The target is an MmcQ/YjbR family DNA-binding protein from Brevundimonas.

Target sequence: MTKDEVDALIMALPGAEHSTAYGQPCWRIAGKFLTRLRAEDDSLALDVGSIERRDMLVEVDPEVFHITDHYRPYAYALIRIERVDPDWLKAELASRWRKVALAKLRKAHPEMAEAG

Starting minibinder: GKLSNREIFEAIKSDPELYREALKRREEFLANPAEGKAKIYDFYLKVLKKKNPDAEPPSKADYEKALSFMRGLIFYLKSQ

Predicted starting complex, target first:
Amino acid sequence: MTKDEVDALIMALPGAEHSTAYGQPCWRIAGKFLTRLRAEDDSLALDVGSIERRDMLVEVDPEVFHITDHYRPYAYALIRIERVDPDWLKAELASRWRKVALAKLRKAHPEMAEAG
Amino acid sequence: GKLSNREIFEAIKSDPELYREALKRREEFLANPAEGKAKIYDFYLKVLKKKNPDAEPPSKADYEKALSFMRGLIFYLKSQ
Repeated sequence: MTKDEVDALIMALPGAEHSTAYGQPCWRIAGKFLTRLRAEDDSLALDVGSIERRDMLVEVDPEVFHITDHYRPYAYALIRIERVDPDWLKAELASRWRKVALAKLRKAHPEMAEAG
Repeated sequence: GKLSNREIFEAIKSDPELYREALKRREEFLANPAEGKAKIYDFYLKVLKKKNPDAEPPSKADYEKALSFMRGLIFYLKSQ
């Protein structure tokens, strides 16, 4: 995916906004940190739910997913945007949105609820 | 010996019948999560035994890790 395509995916989420964290560009959901694109390697730093799931992703598809030592104690994966499946990323961003968005925002957007 | 998580993934990805079974387990979990969970675990045991007939099932302590891994893997697989 290109940087513009990634931006379009993220900005389609309810409450998504361009922001900064420590002087670096990021995306927030109604003020809450969602993700950022690393300039060093064009990887999204995204919380994927658990350290166990992050380790599975890095192990099974290391061309797409990686970490640095900084991220090792956290449930973050580094996701190479040039290699990631867009449909997988869209679903993952929606899943992260459901965890980041406060109850008021989630209640206003029932279309974002997980199916089933 | 034990199979690593990568070896299990490669075994499923490289075997058309196992790949098709993995996609079926994904569909079954979406339709009924409680029943689908049990079927995903049974599929995991099948893959272990197929690649290593002497494989032991996970310990009670490792059951949730094995299930979490297999569920994550079958939802990561692409439909192609």

All structures here are computer models, and every effect on binding is predicted from them rather than measured.

The first candidate puts N5→H + Y76→F into the binder and comes out behind in the prediction. It swaps an amide for an imidazole in helix 1 and removes a hydroxyl in helix 4. Neither this candidate nor the start docks reliably, so contacts cannot explain the difference. The start remains the reference, the best design so far, on which each new candidate is built.

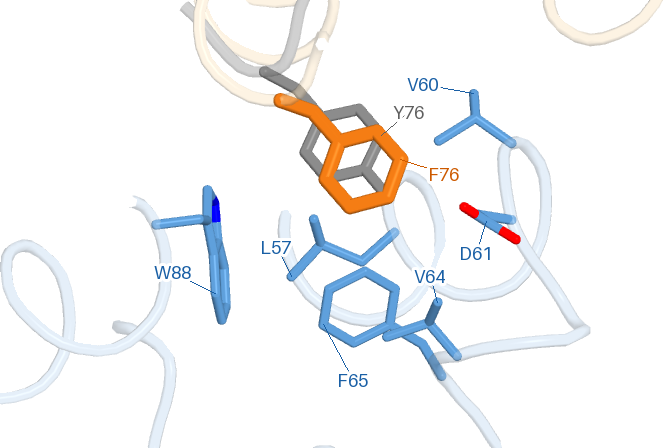
Y76→F near target L57, V60, D61, F65 and W88, with the old side chain gray, the new one orange and target residues blue. Dashes in these pictures mark polar contacts in a single prediction; the discussion ignores those that don't recur across predictions.

R6→Y alone is expected to reduce affinity. A flexible, positive side chain in helix 1 becomes a neutral aromatic one, but with still no dependable pose, the reason is unclear. R6 stays.

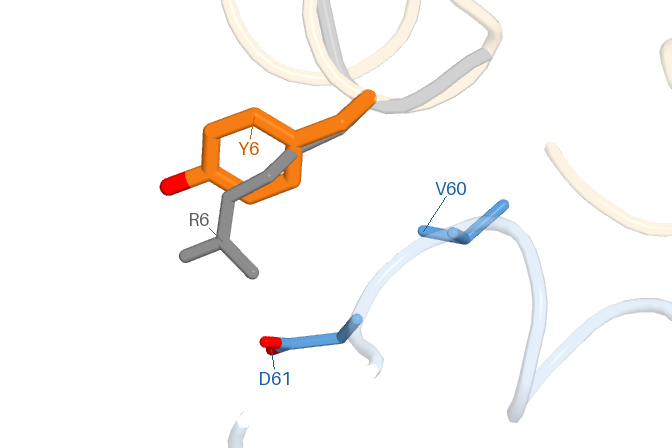
R6→Y beside target V60 and D61, with the old binder laid onto the new pose.

With K65→R + K78→M, the binder is less likely to bind, by the model. Both sit in helix 4, where one keeps a positive charge and the other removes one. The placement remains uncertain, and their effects cannot be separated.

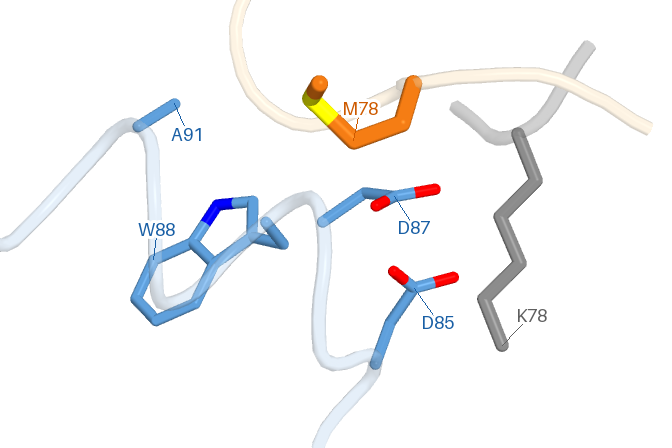
K78→M with target D85, D87, W88 and A91.

L67→V + F69→Q comes out ahead in the prediction and becomes the reference. The binder now has a defined pose, although neither new helix 4 residue makes steady contact with the target. Trimming hydrophobic bulk may let the helix sit differently, but that is an inference about the pair.

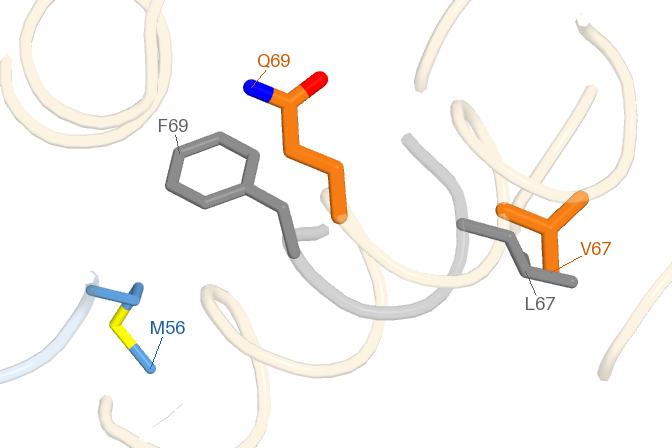
F69→Q and L67→V, shown with target M56.

F9→Y + Y76→W is expected to reduce affinity sharply. In the reference, binder F9 in helix 1 rests on target V60, while binder Y76 lies against target L57, V60, D61, F65 and W88 and hydrogen bonds to D61. The candidate loses that defined pose. An added hydroxyl may suit the nonpolar V60 contact poorly, or the larger indole may not reproduce tyrosine's fit and hydrogen bond.

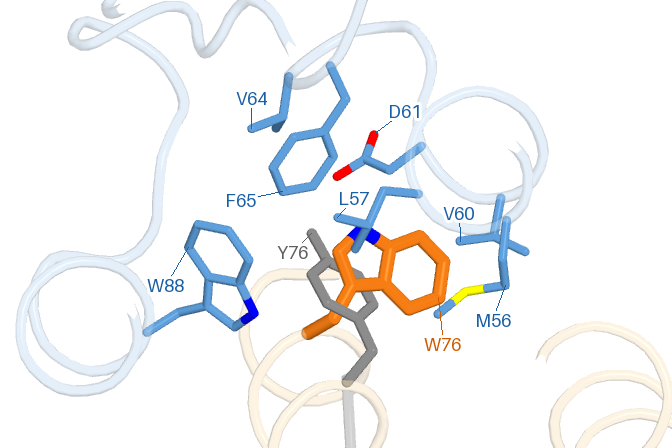
Y76→W among target M56, L57, V60, D61, F65 and W88.

The single replacement K78→L makes the design far more likely to bind, by the model, and is carried forward. The lysine in helix 4 only grazes target D85, the leucine has no lasting target contact, and binder N5 loses its packing against target E59, so contacts do not explain the gain. Leucine may support the binder's own helix. Methionine might do likewise, but its earlier loss comes alongside K65→R and in a design without a settled pose.

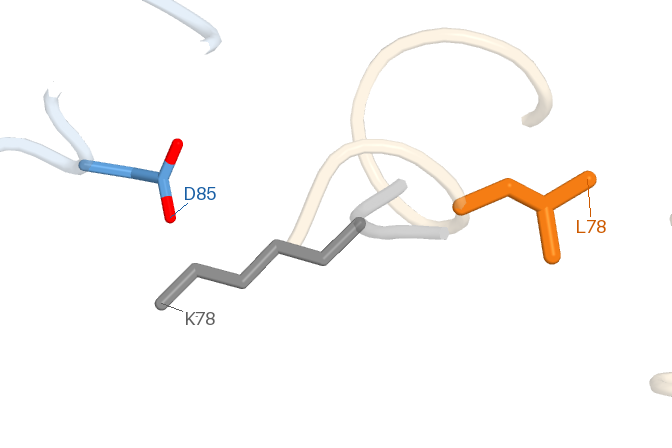
K78→L next to target D85.

N5→K + M70→R + L78→K falls far behind in the prediction. Binder N5 normally lies against target M56 and hydrogen bonds to E59, whereas M70 and L78 in helix 4 have no regular target partner. The candidate no longer docks convincingly. Lysine may be too long to stand in for N5, even beside an acid, but undoing K78→L could account for the loss by itself.

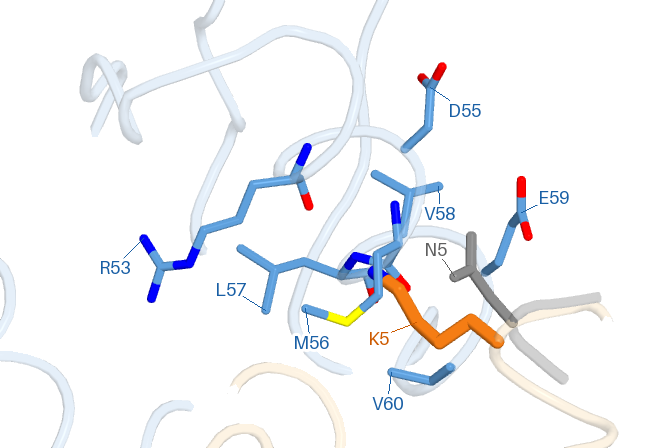
N5→K laid onto the earlier pose, near target M56, E59 and V60.

R71→V + L73→V, both in helix 4, is expected to enhance affinity, and both join the reference. Position 71 has no steady target contact before or after, and V73 keeps the leucine's contact with target M56. Elsewhere, binder N5 regains its packing on target E59, and binder Y76 now reaches M56 too. A shorter side chain at 73 may let the helices settle closer, though the replacement at 71 could also contribute.

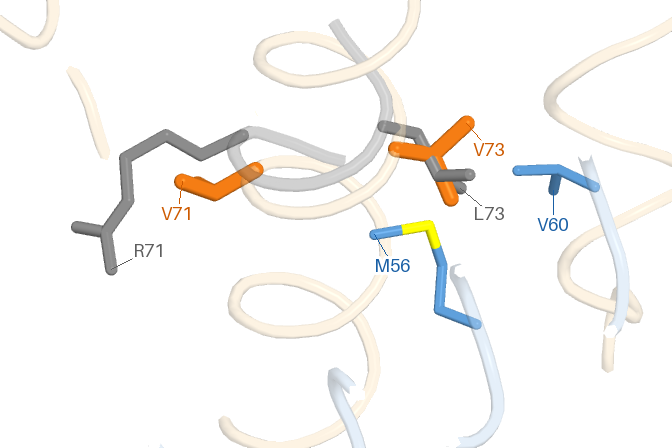
L73→V and R71→V with target M56 and V60.

The prediction puts K24→E + I40→L far behind. These positions, in helices 2 and 3, do not consistently touch the target in either design, yet the pose shifts. Reversing a charge or reshaping a hydrophobic side chain may disturb how the binder holds its interface helices.

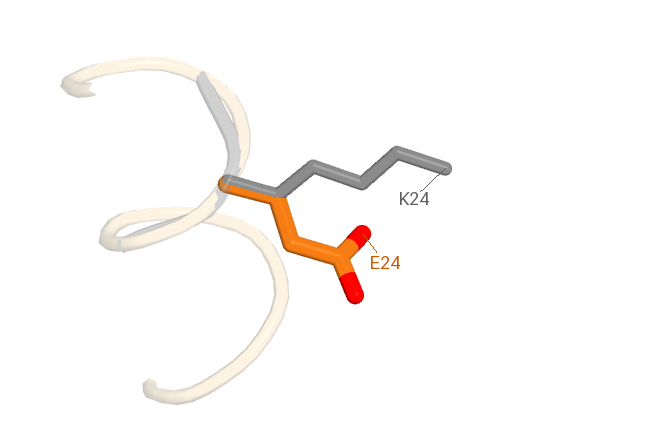
K24→E, with the old binder laid onto the new pose and no target residue close enough to draw.

A candidate carrying R6→E + Y76→Q + Q80→K is much less likely to bind, by the model. In the reference, binder R6 hydrogen bonds to the backbone of target E59, Y76 covers the largely hydrophobic patch, and the terminal Q80 brushes target D61, D85 and W88. No reliable pose survives. Glutamate cannot donate arginine's hydrogen bond and brings negative charge near E59, while glutamine lacks tyrosine's broad ring; either could matter.

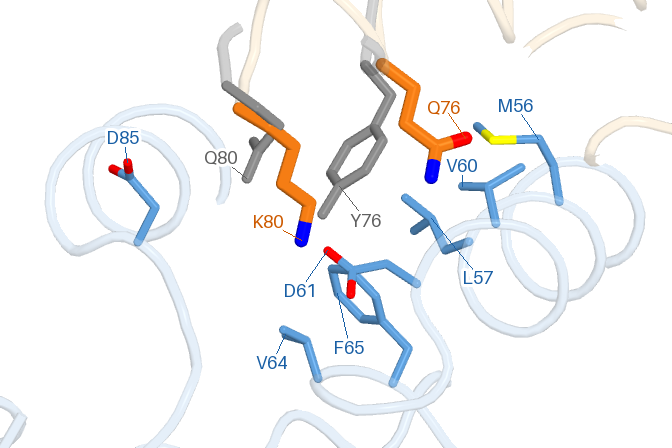
Y76→Q and Q80→K laid onto the earlier pose, with target L57, V60, D61, F65 and D85.

A large drop in affinity is expected for F9→E + Y76→M, which the model cannot place with confidence. Glutamate puts a charge where a phenyl ring meets target V60. Methionine keeps position 76 hydrophobic, but gives up the flat ring and the hydrogen bond to target D61. Both contact points probably suffer.

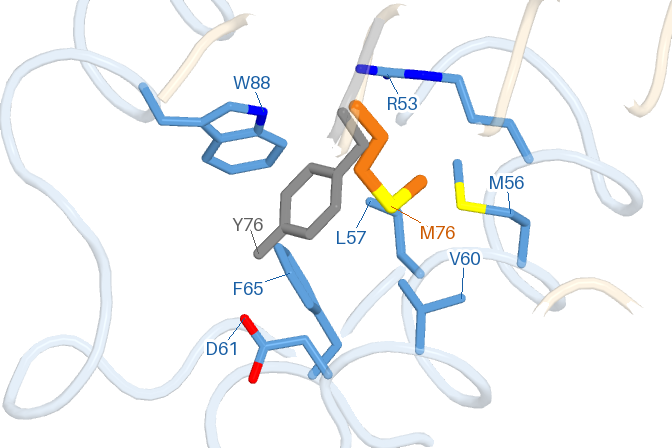
Y76→M laid onto the earlier pose, among target M56, L57, V60, D61, F65 and W88.

R6→K + L30→K + P57→L comes out ahead in the prediction, and all three are kept. Binder K6 only skims target E59 and V60, so arginine's backbone hydrogen bond appears dispensable, at least with the positive charge retained. Binder positions 30 (helix 2) and 57 (a loop) form no steady target contacts either way, leaving the gain without a clear explanation at the interface.

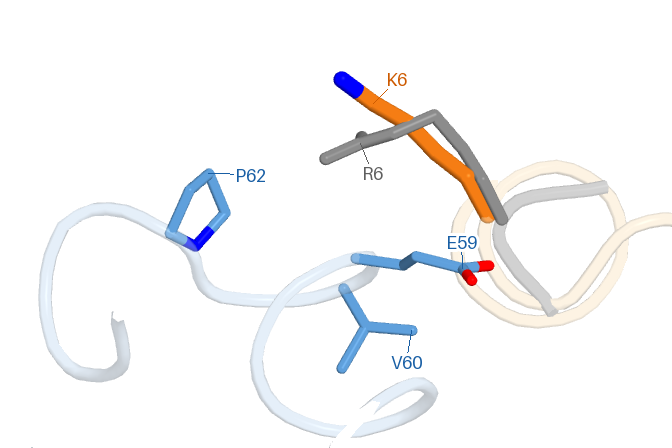
R6→K beside target E59, V60 and P62.

By the model, A61→E + K65→R + Q69→Y in helix 4 makes binding far less likely. Of the original residues, only Q69 reaches the target, lightly touching E52, and the candidate has no trustworthy pose. An aromatic residue at 69 may be unfavorable, since the early designs with F69 also dock uncertainly, but K65→R is also in an earlier losing candidate.

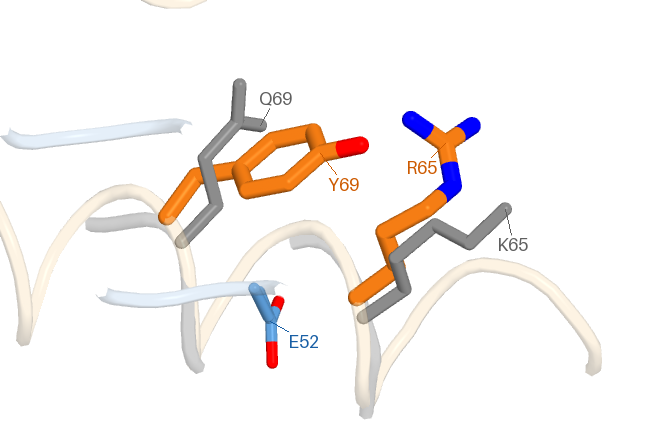
Q69→Y and K65→R laid onto the earlier pose, with target E52.

N5→W + G72→T + Q80→Y is expected to reduce affinity greatly. Binder N5 fits against target M56 and E59 and hydrogen bonds to the latter, G72 in helix 4 just reaches M56, and Q80 sits loosely by D61, D85 and W88. Every replacement adds bulk and the docking becomes uncertain, which suggests crowding at one or more sites.

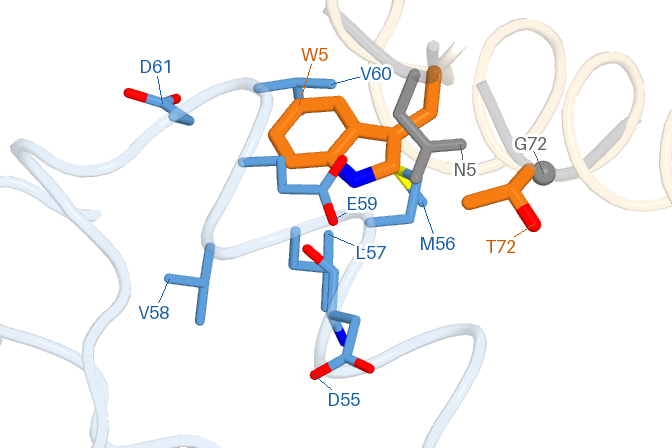
N5→W and G72→T laid onto the earlier pose, near target M56, E59 and V60.

With K6→E + F9→V, the design lands far behind in the prediction and loses its defined pose. Both helix 1 residues face the target around E59 and V60. Glutamate may be repelled by E59, and valine may be too short to cover V60 as phenylalanine does.

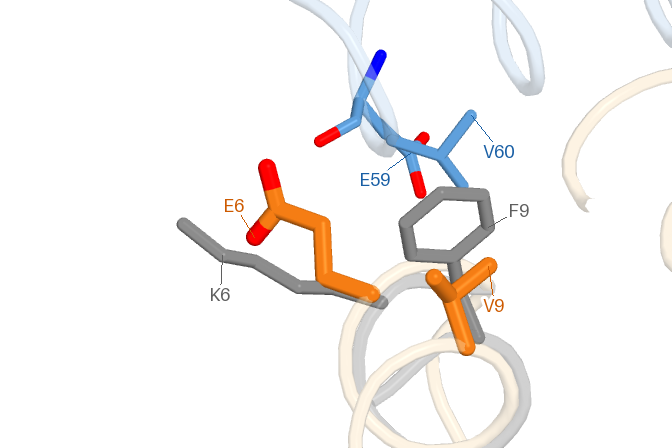
K6→E and F9→V laid onto the earlier pose, with target E59 and V60.

N5→F + K39→G + F75→E leaves the binder much less likely to bind, by the model, and without a clear placement. Phenylalanine cannot make N5's side-chain hydrogen bond to target E59. Binder K39 and F75 have no regular target contacts, but a glycine in helix 3 or a charge replacing a ring in helix 4 could destabilize the fold.

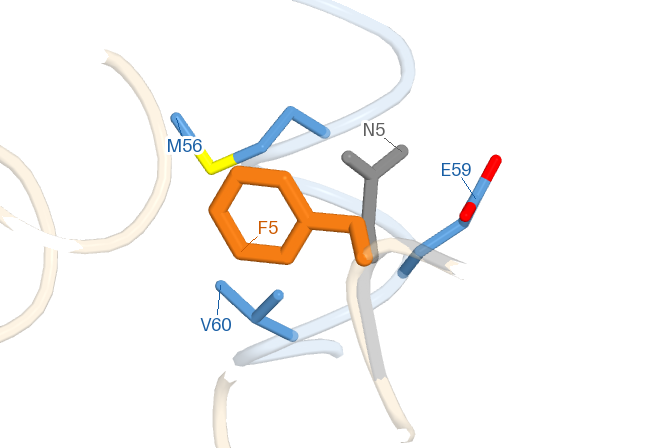
N5→F laid onto the earlier pose, beside target M56, E59 and V60.

The best design overall carries R6→K + L30→K + P57→L + L67→V + F69→Q + R71→V + L73→V + K78→L. It comes out far ahead of the start in the prediction and has a confidently modelled interface.

Final sequence: GKLSNKEIFEAIKSDPELYREALKRREEFKANPAEGKAKIYDFYLKVLKKKNPDAELPSKADYEKAVSQMVGVIFYLLSQ

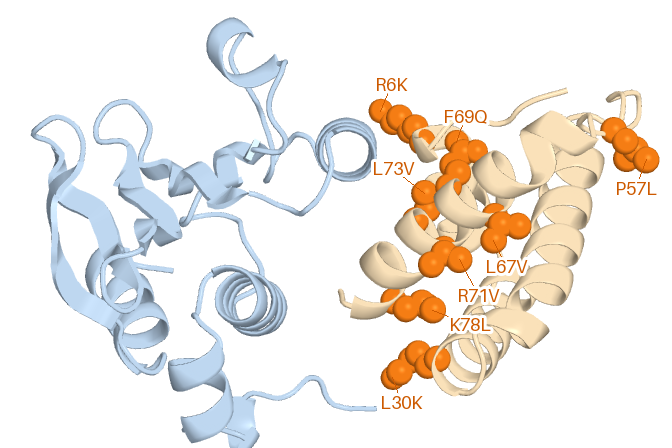
The final complex, with the target pale blue, the binder pale orange and side chains that differ from the start as orange spheres.

The predictions favor a binder that covers the target's hydrophobic patch at M56, L57, V60, F65 and W88 while hydrogen bonding to nearby acids. Binder Y76 does both, with its ring on the patch and a hydrogen bond to target D61. Around it, the favored design has a nonpolar ring at 9 against target V60, a compact hydrophobic residue at 73 against target M56, and a small amide at 5 bonded to target E59. Binder S68, never varied, adds a hydrogen bond to target E52.

The predictions disfavor replacing binder N5, F9 or Y76, putting glutamate or tyrosine at 6, and adding bulk at 69 or 72, although only R6→Y is tested alone. They favor keeping the main contacts intact and tuning the residues around them, most clearly with leucine at 78, while checking that even distant replacements leave the pose in place.